Minibinder variants against a Microcoleus aspartyl protease

The target is an aspartyl protease from an unclassified Microcoleus, or possibly one domain of it.

Target sequence: MIQGRFDEERNQVFFEISLVANDGELIFVDALLDTGFTGWLAMNSQDLDFNWPLVDDQYPMNTARGEGDFSIYIGTVQIDGQEFNVPVVVGDEIPEIIIGMEWLKTKRLVVDLVAGILSLG

Starting binder sequence: QLEDFLSLLSEGELEALEKVEESFKDGDLTMDQRRALASLFNKAKKAGRISSEEAIELFIYVVDYLENQ

Computed backbone of the complex, before any changes:
């Protein structure tokens, strides 16, 4: 179980995760928890500086800003000391590192801003 | 299962898969082997023979199959 952070300026919830980069190096990042994203992990192309396997380089998606082309990689992440290989949506229109609904199929999310409880686990 | 997905691959893609399988001995696949697998599934997806979801499922399934033999 990991503890989240509420960003008051953005009115958003973040969880720290690790990206497993080249040579097994762990890159610690704050990921936006977004229940409107139906996948596992999404990130901007500028954030991907790793040699993760590319399984789809022409994944079409319609966004609020128009139609965009995205790529799907299989990335390796660590959450709470556990390693996961998950599909990653990568594109220039993704504003930050985002974790989505797929994580919630096996992990309990608690977001209670009244009590100050933010956990994923 | 795996045989159902293999029927969707071209001869060249099946040969590439066989080469990865032949080069793998035990333990975890290398990043180069993982990228080679991903490339063949991406090629099948671009040809319209499999969907993006199928390419993802095939990659995960084949990696697990090889590493747990």
């Amino acid at each position: 179980m990991i503890q989240g952070r509420f960003d008051e300026e953005r009115n958003q919830v973040f969880f720290e995760i690790s990206l497993v980069a080249n040579d097994g190096e762990l890159i610690f990042v704050d990921a936006l928890l977004d229940t409107g994203f139906t996948g596992w992990l999404a990130m901007n192309s500028q954030d991907l500086d790793f040699n993760w396997p590319l399984v789809d380089d022409q994944y079409p998606m319609n966004t609020a800003r128009g139609e965009g082309d995205f790529s799907i990689y299989i990335g390796t992440v660590q959450i709470d000391g556990q390693e996961f290989n998950v599909p990653v949506v990568v594109g220039d229109e993704i504003p930050e590192i985002i974790i989505g609904m797929e994580w919630l199929k096996t992990k309990r999310l608690v977001v209670d801003l009244v009590a100050g409880i933010l956990s994923l686990g | 299962q795996l045989e159902d997905f293999l029927s969707l691959l071209s001869e060249g893609e099946l040969e590439a898969l066989e080469k990865v399988e032949e080069s793998f001995k035990d333990g975890d696949l290398t990043m180069d082997q993982r990228r080679a697998l991903a490339s063949l599934f991406n090629k099948a997806k671009k040809a319209g023979r499999i969907s993006s979801e199928e390419a993802i499922e095939l990659f995960i399934y084949v990696v697990d199959y090889l590493e747990n033999q």

All structures and outcomes here are computed predictions, with nothing measured in the lab.

The first variant, R34M, puts an uncharged methionine in place of Arg34 on binder helix 3, which rests against target Pro53. Relative to the starting design, the change is predicted to strongly disfavor complex formation, so the start remains the incumbent, the best design so far. The variant has no reliable modelled placement on the target. Methionine could also pack against a proline, which suggests that arginine's charge or reach matters.

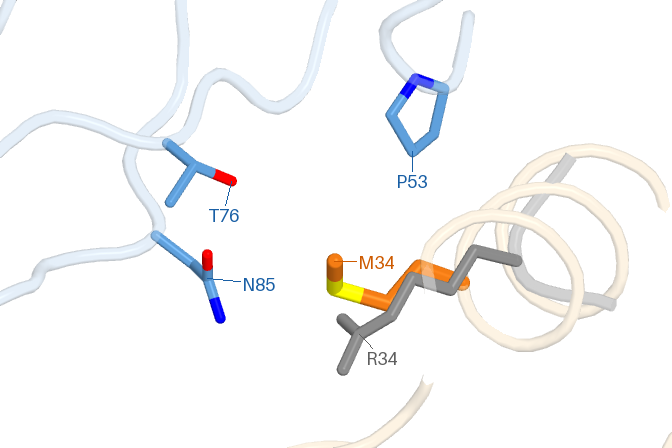
R34M near target Pro53, Thr76 and Asn85, with the old side chain in gray, the new one in orange and target residues in blue. These views use one predicted model apiece and draw its polar contacts as dashes; the text follows the consensus of the predictions, so the two can differ.

R34H replaces the same arginine beside target Pro53 with a shorter, polar ring. According to the structural model, this greatly decreases binding to the target. The binder's position again becomes uncertain, so polarity alone apparently cannot stand in for arginine.

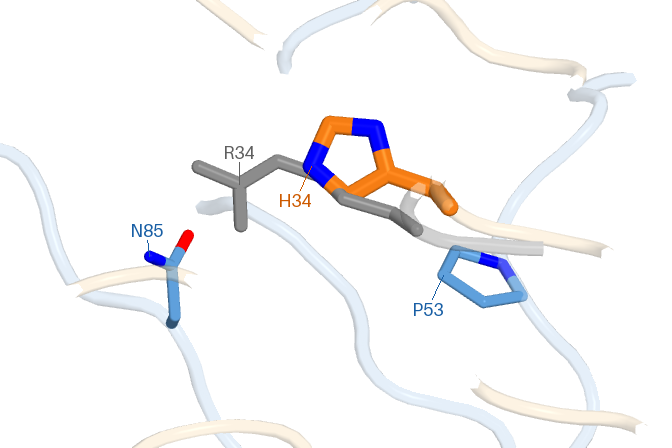
R34H with target Pro53 and Asn85.

S52I changes a serine on binder helix 4 that hydrogen-bonds to target Asp56 and touches target Tyr59. What it does, basically, is reduce predicted binding. Ile52 touches Asp56, but the hydrogen bond and the tyrosine contact are gone. Binder Ile56 gains contact with target Ile74, while binder Ala38 leaves target Leu54 and Val55, and binder Lys45 loses its hydrogen bond to the backbone of target Gln58. A small hydroxyl probably suits the aspartate better than a branched hydrocarbon does.

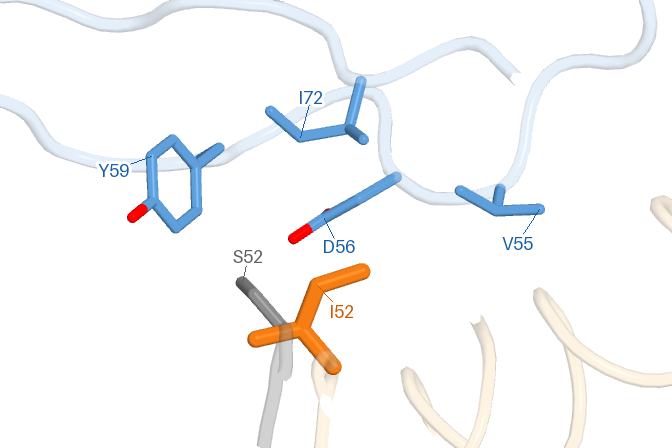
S52I with target Val55, Asp56, Tyr59 and Ile72.

A38W puts tryptophan on binder helix 3, where alanine fits against target Pro53, Leu54 and Val55. Relative to the incumbent, the change seems to heavily disfavor complex formation in the prediction. No dependable bound arrangement emerges. The helix likely lies too close to this target loop to admit a large ring.

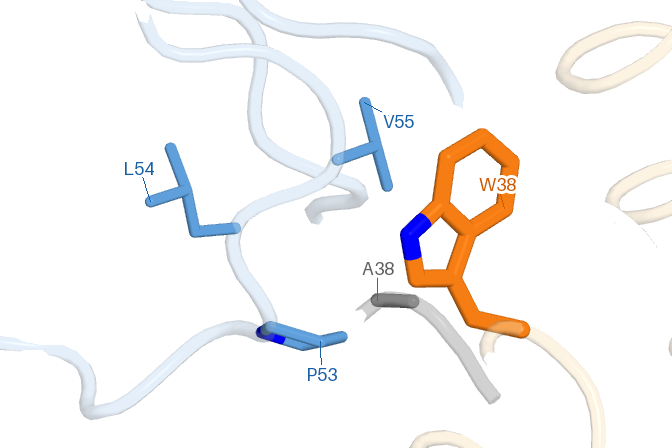
A38W with target Pro53, Leu54 and Val55.

F59Y adds a hydroxyl to Phe59 on binder helix 4, whose ring lies against target Pro53, Val55 and Ile74. According to the structural model, it increases binding, and this variant becomes the incumbent. Binder Tyr59 touches the same residues, so the contacts do not explain the gain. The hydroxyl may suit a partly exposed edge of this nonpolar patch.

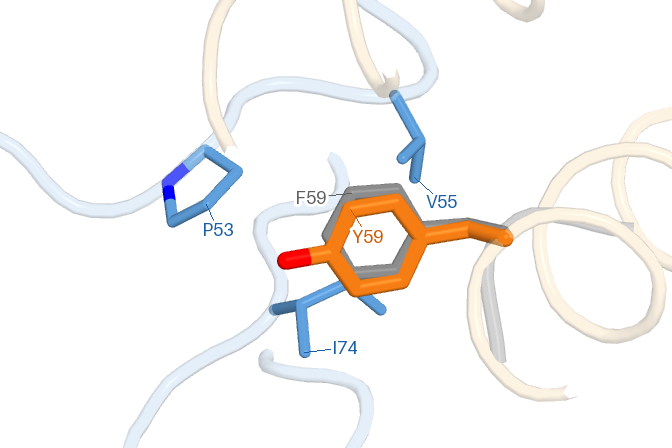
F59Y with target Pro53, Val55 and Ile74.

With F59Y carried forward, R35H changes an arginine on binder helix 3 that leans on target Asn51 and Pro53. Its basic effect is to leave predicted binding about as it was, and the incumbent stays. His35 hydrogen-bonds to both the backbone and the side chain of Asn51 but no longer touches Pro53, and binder Ala38 loses target Leu54. These gains and losses may cancel.

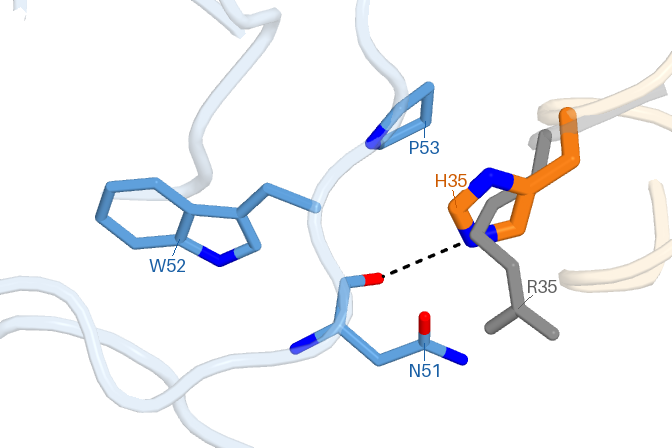
R35H with target Asn51, Trp52 and Pro53.

N42R puts a long, positive side chain on binder helix 3, where asparagine touches target Val55. Relative to the incumbent, predicted complex formation seems essentially unaffected, so the change is not kept. Arg42 lies along target Leu54, Val55 and Asp56 and hydrogen-bonds to the Leu54 backbone, while binder Ala38 loses Leu54. The cost of ordering a flexible arginine may offset its added contacts.

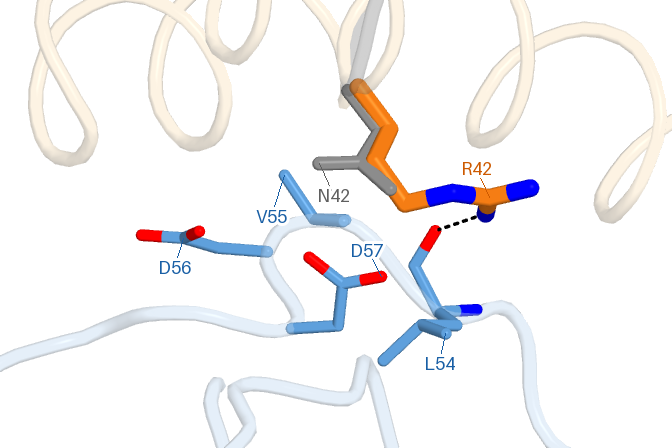
N42R with target Leu54, Val55, Asp56 and Asp57.

S39T adds a methyl group to a serine on binder helix 3 that only grazes target Leu54. According to the structural model, binding is about the same, and serine is retained. Threonine makes equally faint contact, probably because the position is too peripheral for such a small addition to matter.

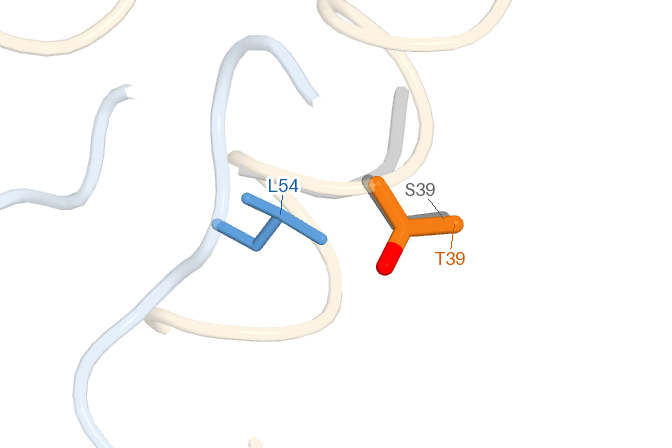
S39T with target Leu54.

K46E reverses the charge of Lys46 on binder helix 3, which rests against target Asp57 and forms a salt bridge with it. What the reversal does is reduce predicted binding. Glu46 places a negative charge close to the aspartate, so an attraction has likely become a repulsion.

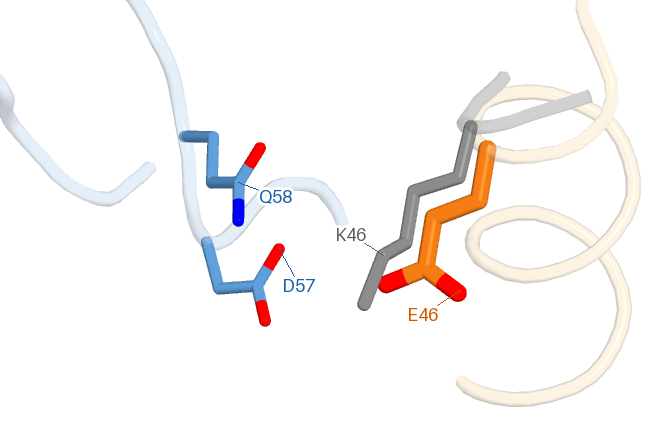
K46E with target Asp57 and Gln58.

A38M places a flexible methionine where binder Ala38 meets target Pro53, Leu54 and Val55. Relative to the incumbent, it is predicted to disfavor complex formation. Met38 touches target Pro53, Val55 and Ile74, and the surrounding contacts shift. Binder Met31, Asn42 and Lys45 lose their packing against target Pro53, Val55 and Asp56, respectively. Binder Arg34 gains a hydrogen bond to target Thr76 and a salt bridge to target Glu83, but binder Asp28 also comes near that glutamate. Taken with the tryptophan result, this suggests that bulk at position 38 unseats the helix.

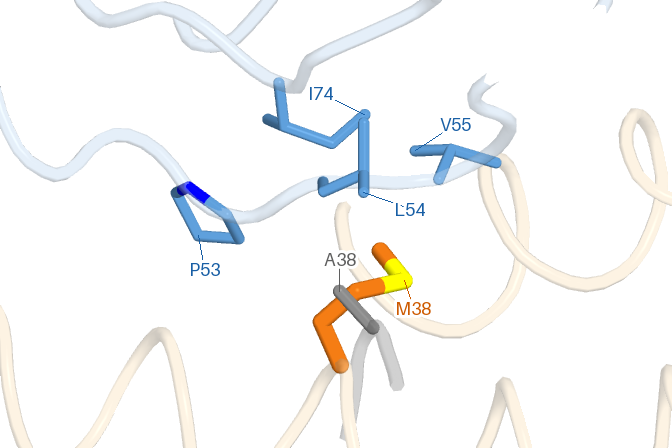
A38M with target Pro53, Leu54, Val55 and Ile74.

R35L substitutes nonpolar leucine for the binder arginine that contacts target Asn51 and Pro53. According to the structural model, binding decreases sharply. The binder cannot be placed with any certainty. Since histidine is tolerated here, the likely problem is the loss of a polar group beside Asn51 rather than the loss of length.

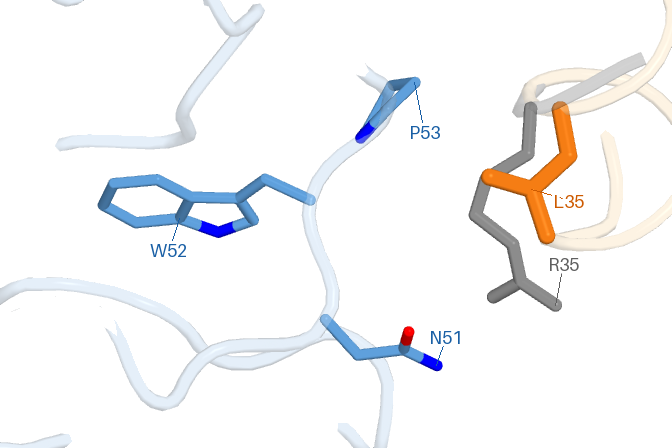
R35L with target Asn51, Trp52 and Pro53.

R35V puts a short, branched valine in place of that same arginine next to target Asn51 and Pro53. What this does, basically, is greatly reduce predicted binding. As with leucine, there is no trustworthy bound structure to inspect. Neither side chain can form hydrogen bonds, whereas arginine and histidine can, and valine is also poorly suited to helices.

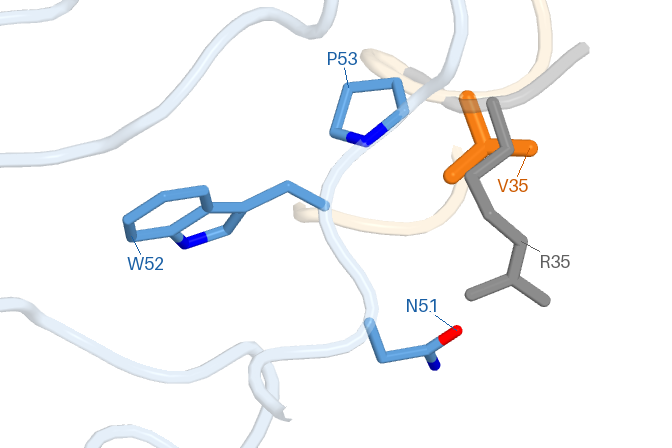
R35V with target Asn51, Trp52 and Pro53.

I60F introduces an aromatic ring on binder helix 4, where isoleucine makes no consistent contact with the target. Relative to the incumbent, the change is predicted to favor complex formation, and it joins F59Y in the new incumbent. Phe60 lies against target Ile74, Asn85, Val86 and Pro87, all in strands. Binder Met31 loses target Asn51, and binder Tyr59 loses target Pro53. The ring probably outweighs those losses by covering a largely nonpolar surface that isoleucine does not reach.

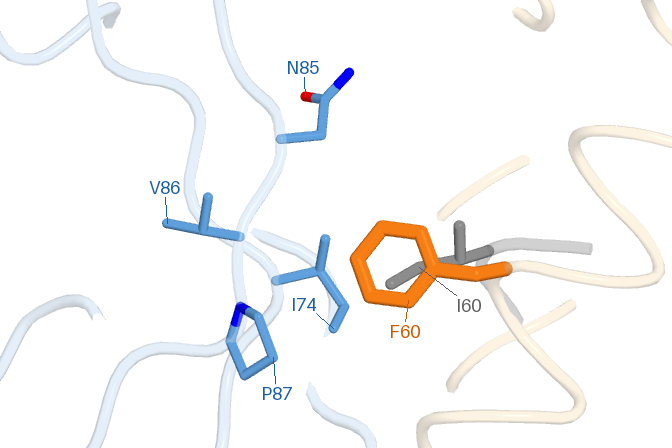
I60F with target Ile74, Asn85, Val86 and Pro87.

N42R is now made in the design carrying F59Y and I60F, where binder Asn42 touches target Val55 and Asp56 and hydrogen-bonds to the backbone of target Asp57. According to the structural model, binding is largely unaffected, and the incumbent stands. Arg42 contacts target Leu54, Val55 and Asp56 and bonds to the Leu54 backbone instead, while binder Lys46 loses its packing against Asp57. This looks like an even trade of one backbone hydrogen bond for another.

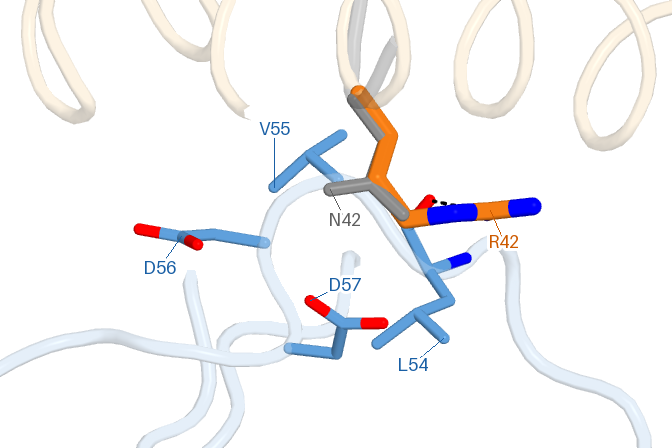
N42R with target Leu54, Val55, Asp56 and Asp57.

K45R changes a lysine on binder helix 3 that touches target Asp56, forms a salt bridge with it and hydrogen-bonds to the backbone of target Gln58. In essence, it leaves predicted binding as it was, so lysine stays. Arg45 pairs with both target Asp56 and Asp57 but gives up the Gln58 bond, and binder Tyr59 regains target Pro53. Binder Asn42 loses its contacts with both aspartates, and binder Lys46 no longer packs against Asp57. The extra salt bridge seems to come at the neighbors' expense.

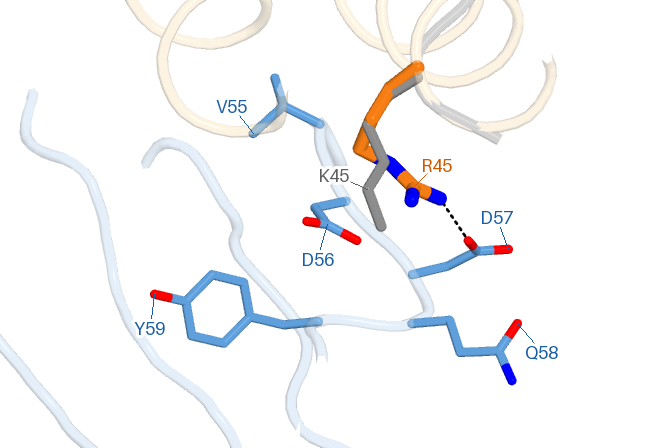
K45R with target Val55, Asp56, Asp57, Gln58 and Tyr59.

R35H is also made in this incumbent, where binder Arg35 touches target Asn51 and Pro53 and hydrogen-bonds to the Asn51 backbone. Relative to the incumbent, modelled complex formation seems about unchanged, and arginine is retained. His35 keeps those contacts and adds a hydrogen bond to the Asn51 side chain, while binder Ala38 again loses target Leu54. Histidine appears to do much the same job as arginine.

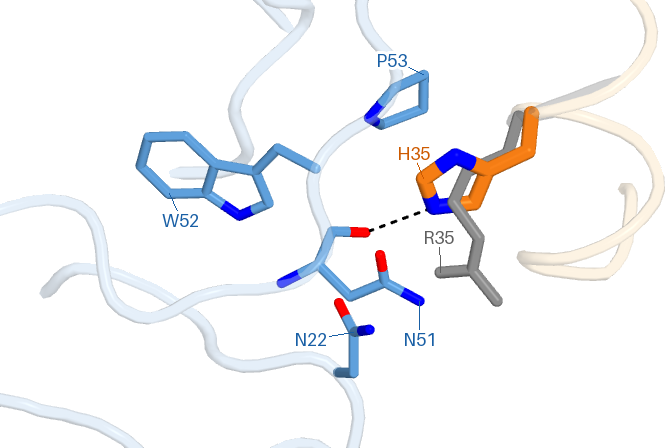
R35H with target Asn22, Asn51, Trp52 and Pro53.

The best design overall carries F59Y and I60F. It is predicted to bind far better than the start, and its interface is modelled with confidence.

Final binder sequence: QLEDFLSLLSEGELEALEKVEESFKDGDLTMDQRRALASLFNKAKKAGRISSEEAIELYFYVVDYLENQ

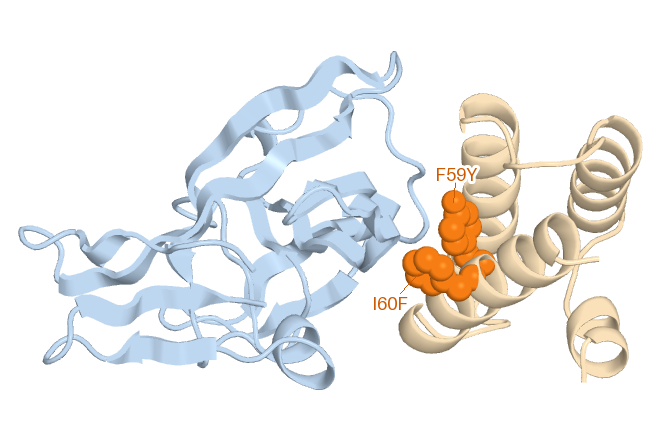
The whole final complex, with the target in pale blue, the binder in pale orange and the side chains changed by F59Y and I60F as orange spheres.

The predictions favor a binder that lays one helix along the target loop from Asn51 to Gln58 and another over the neighboring strands. On binder helix 4, they favor aromatic side chains: tyrosine at 59 against target Val55 and Ile74, and phenylalanine at 60 over target Ile74 and Asn85 to Pro87. Binder Ile56 adds nonpolar contact with target Ile72 and Pro87, as binder Met31 on helix 3 does with target Pro53, though neither is varied here. Binder Ser52 supplies a small hydrogen-bonding partner for target Asp56.

On binder helix 3, the predictions favor a small alanine at 38, arginine or histidine at 35 beside target Asn51, and positive charges at 45 and 46 facing target Asp56 and Asp57. They also favor keeping binder Arg34, although it makes no steady target contact in the final complex and its role is unexplained. Threonine at 39 and arginine at 42 or 45 are tolerated without predicted gain. The binder changes they disfavor are methionine or histidine at 34, aliphatic side chains at 35, bulk at 38, a negative charge at 46 and isoleucine at 52.